User: The target is a Roadblock/LAMTOR2 domain-containing protein from unclassified Deltaproteobacteria.

Target sequence: MFQEILQKISTHVDGVMGCMLLDHDSVPISQIFPNVDEESITMMAVEVTNLLASLKKRNALEEMGQVEEFMLTTERLTALCRIVGGEYILLLALAPNADIERGRTMLRLMSPWIEKIL

Starting minibinder: MSDLEKAINKVVDKVLKANGLDPDDEDARPLKFELVRDFLESKYGEDYDAANAEAVANDPELLEEFDEWLMQ

Reply: All structures and binding effects here are computed, and none has been tested experimentally.

User: Binder M71, in helix 4, rests against target I117. Is predicted binding increased, decreased or unchanged by M71→R?

Reply: Decreased, so the starting design remains the running best. No reliable pose emerges, perhaps because a charge suits this nonpolar contact poorly.

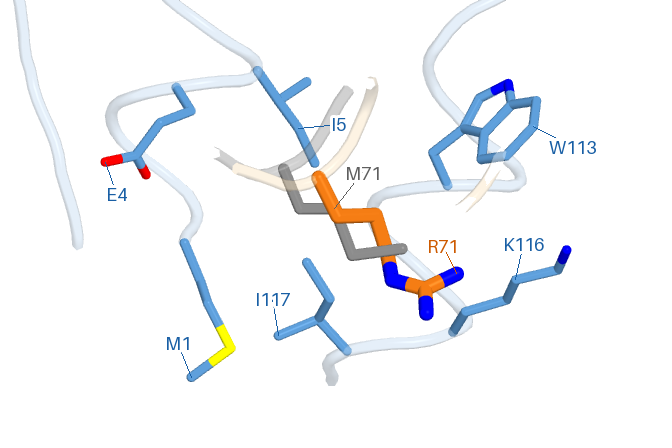
M71→R near target M1, W113 and I117, with the old side chain gray, the new one orange and target residues blue. These views use one predicted model apiece and draw its polar contacts as dashes; a bond that most other predictions lack is treated as absent in the text.

User: Binder L31, in helix 2, contacts target R102, T105 and M106, while L63, in helix 4, has no steady contact. After L31→I and L63→D, does modeled binding go down?

Reply: No, it goes up, and both mutations carry forward. I31 adds target L109, while D63 stays off the interface. Isoleucine's branching may fit better, but neither mutation can be credited alone.

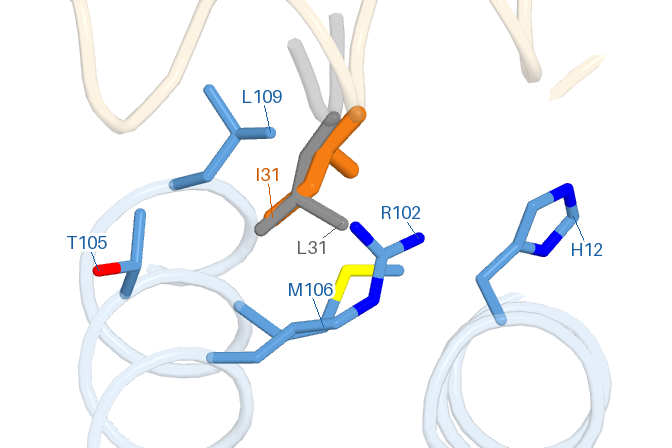
L31→I beside target R102, T105, M106 and L109.

User: Binder D67, in helix 4, packs against and hydrogen-bonds to target W113, and forms a salt bridge with K116. Say we introduce D67→Y: gain, loss or no real change?

Reply: A predicted loss. Tyrosine touches both residues but forms neither polar bond, and its ring apparently offers too little in return.

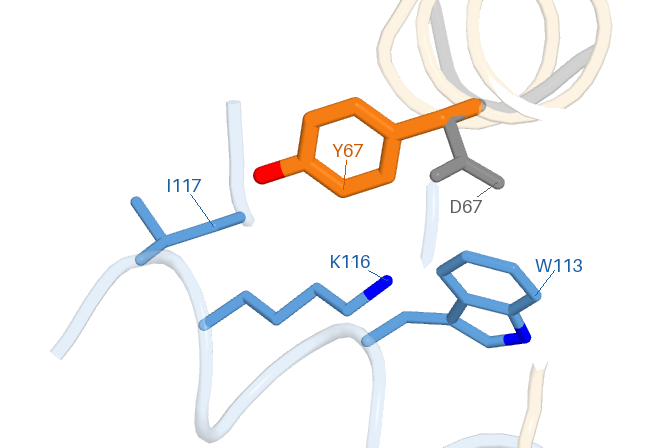
D67→Y beside target W113, K116 and I117.

User: Binder V15, in helix 1, now lacks steady contact, and A28, in helix 2, grazes target T105 and L109. What would you expect from V15→T with A28→Q?

Reply: Expect weaker binding. The variant has no dependable pose. Threonine might disturb the binder's own packing, or glutamine might crowd the interface; their effects cannot be separated.

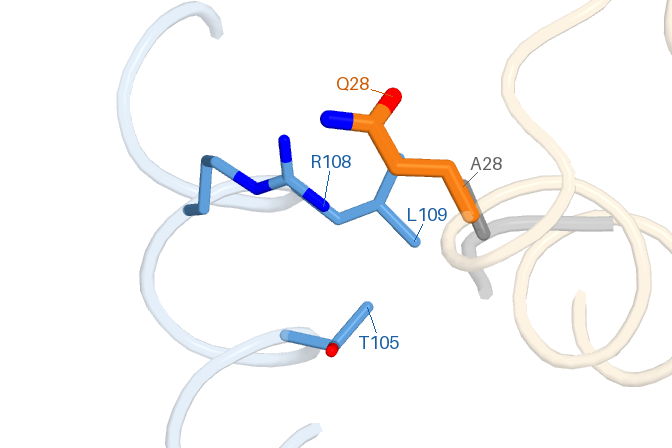
A28→Q near target T105, R108 and L109.

User: Binder I31 lies against target R102, T105, M106 and L109, and F66, in helix 4, against W113. Does the variant with I31→D and F66→L retain less affinity than the running best?

Reply: Yes, far less is predicted, and its placement is uncertain. A charge against M106 and L109 could be costly, as could losing the ring beside W113.

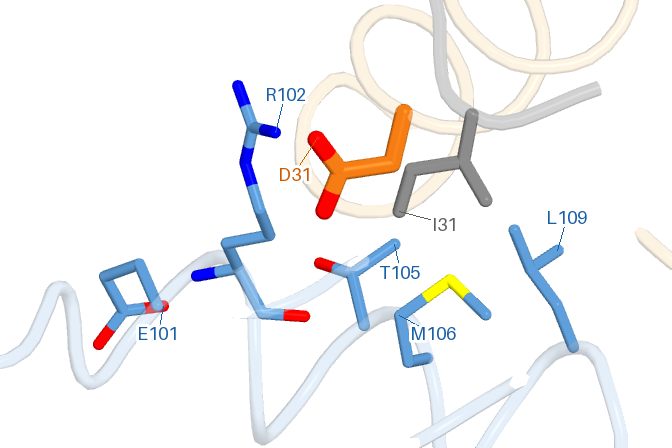
I31→D near target R102, T105, M106 and L109.

User: Binder D67 still bonds with target W113 and K116. How would you classify the effect of D67→L on binding?

Reply: Increased, in the prediction, making this the running best. Leucine packs against target W113 and I117, and binder N19 gains a hydrogen bond to W113. Unlike tyrosine, leucine reaches I117, so a good nonpolar fit seems to outweigh the lost polar bonds.

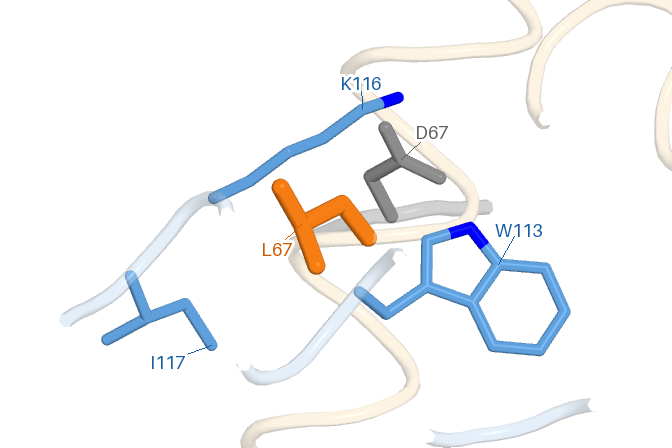
D67→L beside target W113, K116 and I117.

User: Binder I31 spans target R102, T105, M106 and L109. Does binding drop after I31→A?

Reply: Yes, it is predicted to drop. Alanine only brushes those residues, which suggests this patch needs a larger side chain to fill it.

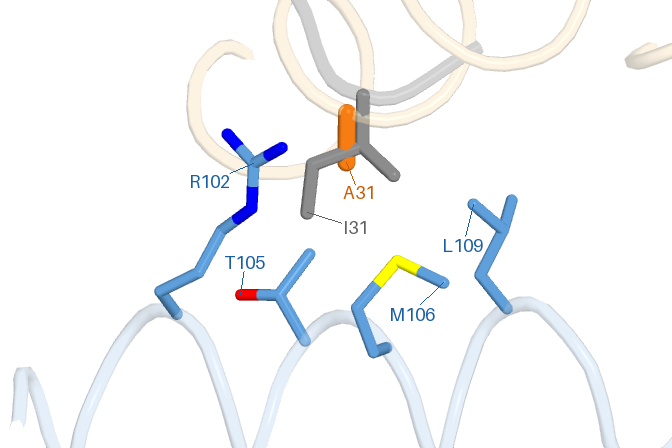
I31→A facing target R102, T105, M106 and L109.

User: Binder M71 now touches target M1 as well as I117. Say we put M71→R into this running best: gain, loss or little change?

Reply: A large predicted loss, again without a trustworthy pose. Arginine is long and flexible like methionine, so its charged tip is the likely problem.

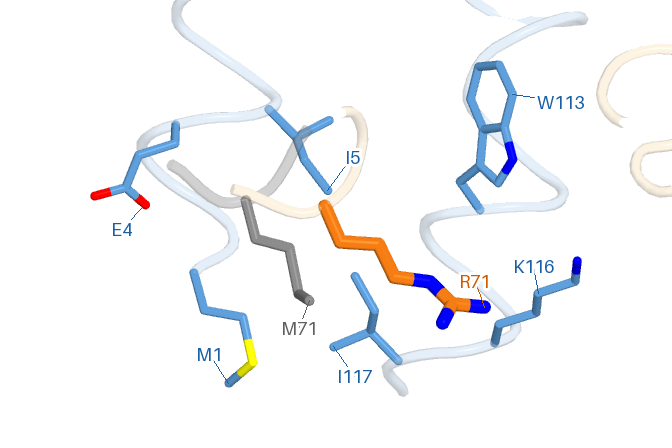
M71→R, laid onto the earlier design's pose, near target M1, W113 and I117.

User: What would you expect from M71→F at that same contact with target M1 and I117?

Reply: Probably weaker binding. The ring keeps both contacts and adds target F2, I5, W113 and I114, but binder L67 loses I117 and binder Q72 loses its backbone hydrogen bond to K8. The extra bulk may displace its neighbors.

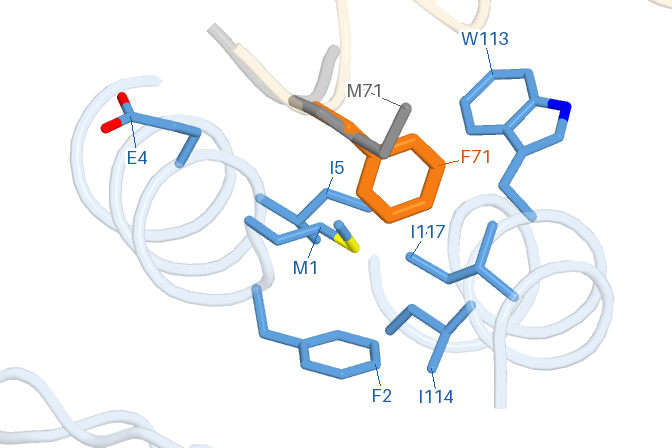
M71→F among target M1, F2, I5, W113, I114 and I117.

User: Binder L35, in helix 2, sits against target H12 and M110. Does the L35→A variant retain less affinity than the running best?

Reply: Yes, much less in the model, with no convincing pose. Trimming leucine probably leaves a gap in the interface's nonpolar center.

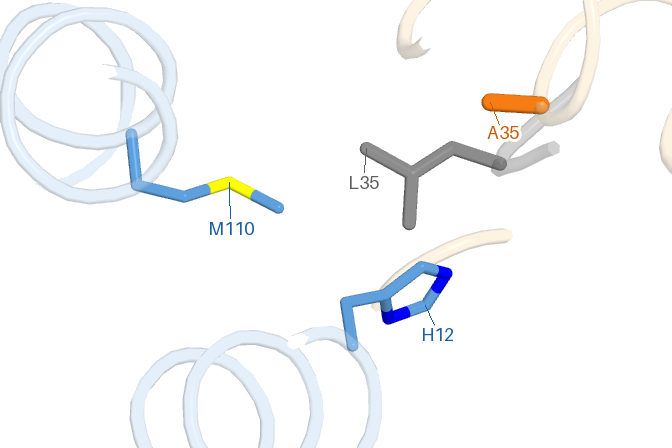
L35→A facing target H12 and M110.

User: Binder K32, in helix 2, lies across target L109 and W113. Does K32→L leave binding increased, decreased or unchanged?

Reply: Greatly increased, by prediction, and the mutation is kept. Leucine only grazes those residues, so its contacts don't explain the gain. Removing a charge from a hydrophobic patch may help, as may the new packing of binder D27 on target T105 and binder L67 on K116.

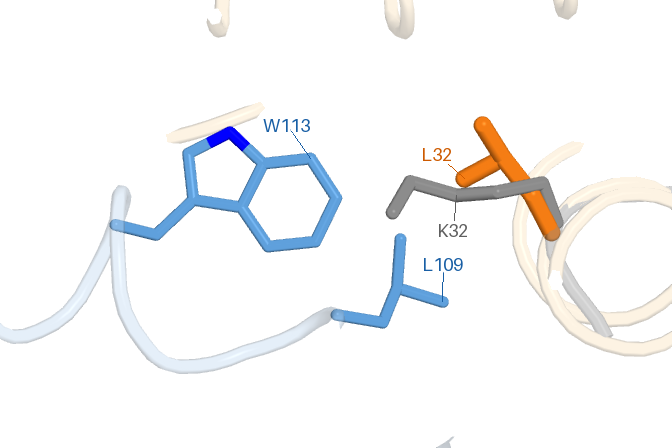
K32→L beside target L109 and W113.

User: Binder A28 lightly touches target T105, R108 and L109, and L32 skims L109 and W113. After A28→Y with L32→K, does binding fall?

Reply: Yes, predicted binding falls sharply, and the pose is unresolved. Restoring lysine undoes a large gain, so it plausibly contributes. Tyrosine may also be too bulky, but its share is unknown.

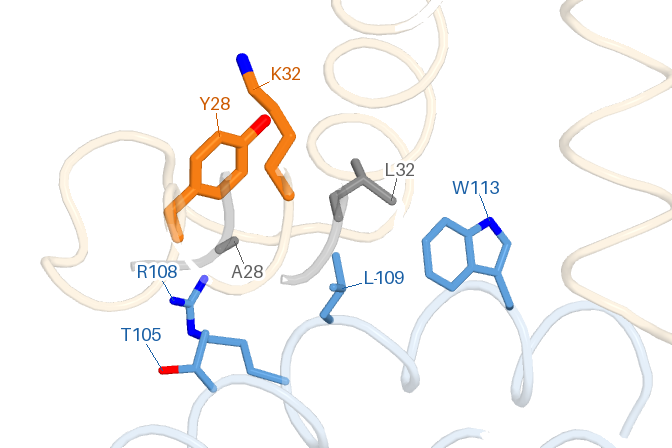
A28→Y and L32→K, laid onto the earlier design's pose, near target T105, R108, L109 and W113.

User: Binder L70, in helix 4, contacts target M110 and W113, and has a backbone hydrogen bond with K8. Say we make L70→T: gain, loss or neither?

Reply: A large modeled loss. The K8 bond and W113 contact survive, but the M110 contact disappears, as does binder N19's hydrogen bond to K116. Threonine is probably too short and polar here.

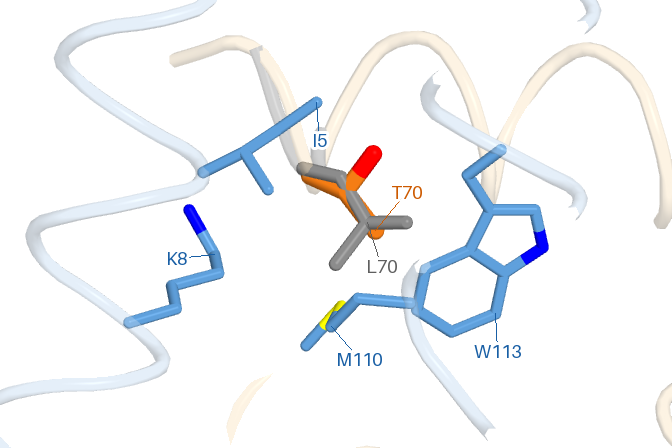
L70→T near target K8, M110 and W113.

User: Binder I31 covers target R102, T105, M106 and L109, while S42, also in helix 2, makes no lasting contact. What would you expect from I31→L with S42→E?

Reply: Expect weaker binding. Position 31 loses target L109, E42 finds no steady partner, and binder N19 loses its bond to K116. This fits a preference for isoleucine, though the mutation at 42 could also matter.

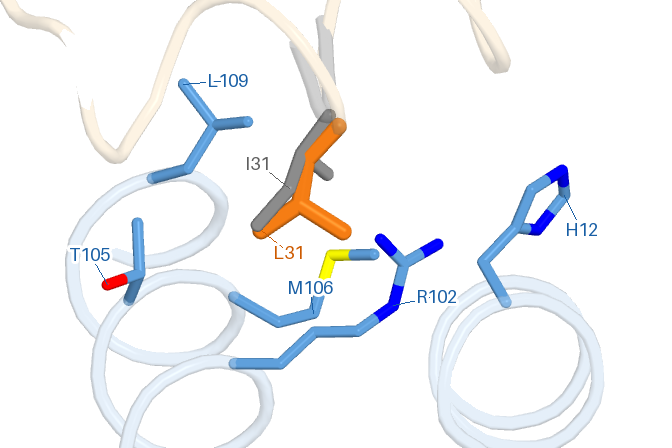
I31→L beside target R102, T105, M106 and L109.

User: Binder M71 still meets target M1 and I117. Does the M71→L variant hold less affinity than the running best?

Reply: Yes, it is predicted to hold less. Leucine keeps I117 but trades M1 for I5 and W113. Binder N19 loses its P112 contact and K116 bond, and binder L35 loses M110. Together with the phenylalanine result, this suggests the site prefers methionine's slim, flexible shape.

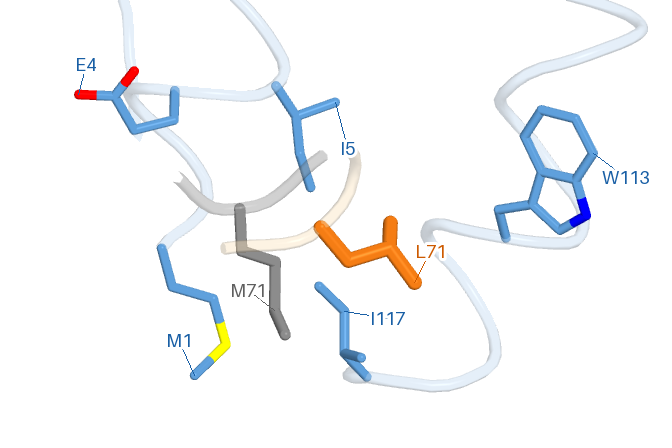
M71→L near target M1, I5, W113 and I117.

User: Binder A18, in helix 1, just reaches target K116. How would you classify A18→D?

Reply: Predicted binding is essentially unchanged, and alanine stays. Aspartate forms no steady contact, even with K116, probably because this position is too peripheral.

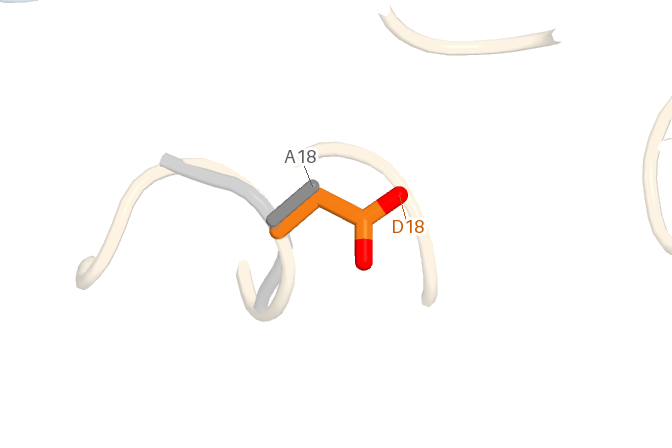
A18→D, with no target residue close enough to be drawn.

User: Which design is best overall?

Reply: The one combining L31→I, K32→L, L63→D and D67→L. It is predicted to bind far better than the start, with a confidently modeled interface.

Final sequence: MSDLEKAINKVVDKVLKANGLDPDDEDARPILFELVRDFLESKYGEDYDAANAEAVANDPELDEEFLEWLMQ

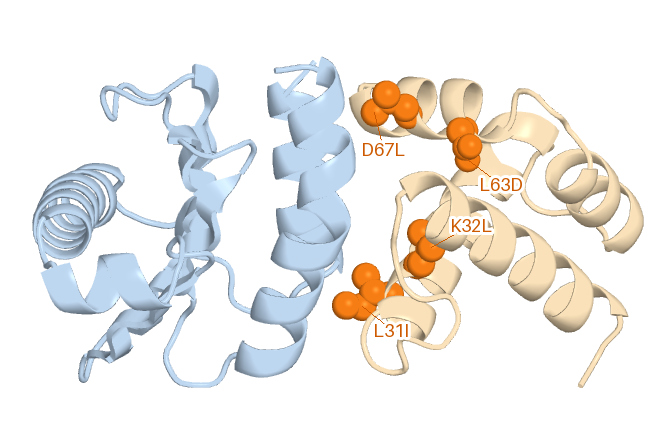
The final complex, with the target pale blue, the binder pale orange and side chains that differ from the start as orange spheres.

User: What does this target want from a binder?

Reply: The predictions favor well-fitted nonpolar side chains from helices 2 and 4 along the target's stretch from M106 to I117. On the binder, that means isoleucine at 31 against M106 and L109, leucine at 32 near L109 and W113, leucines at 35 and 70 against M110, leucine at 67 against W113 and I117, and methionine at 71 against M1 and I117. Binder V15 and F66 also flank W113.

Polar contacts border this patch, though their importance is not tested individually: binder N19 with target W113 and K116, D25 with R108, E34 with R102, D38 with H12, and backbone bonds from positions 69, 70 and 72 to K8.

The predictions disfavor lysine at 32, shrinking 31, 35 or 70, tyrosine at 67, and charged, aromatic or branched replacements at 71. Larger residues at 28 are also suspect, though they appear only in paired mutations.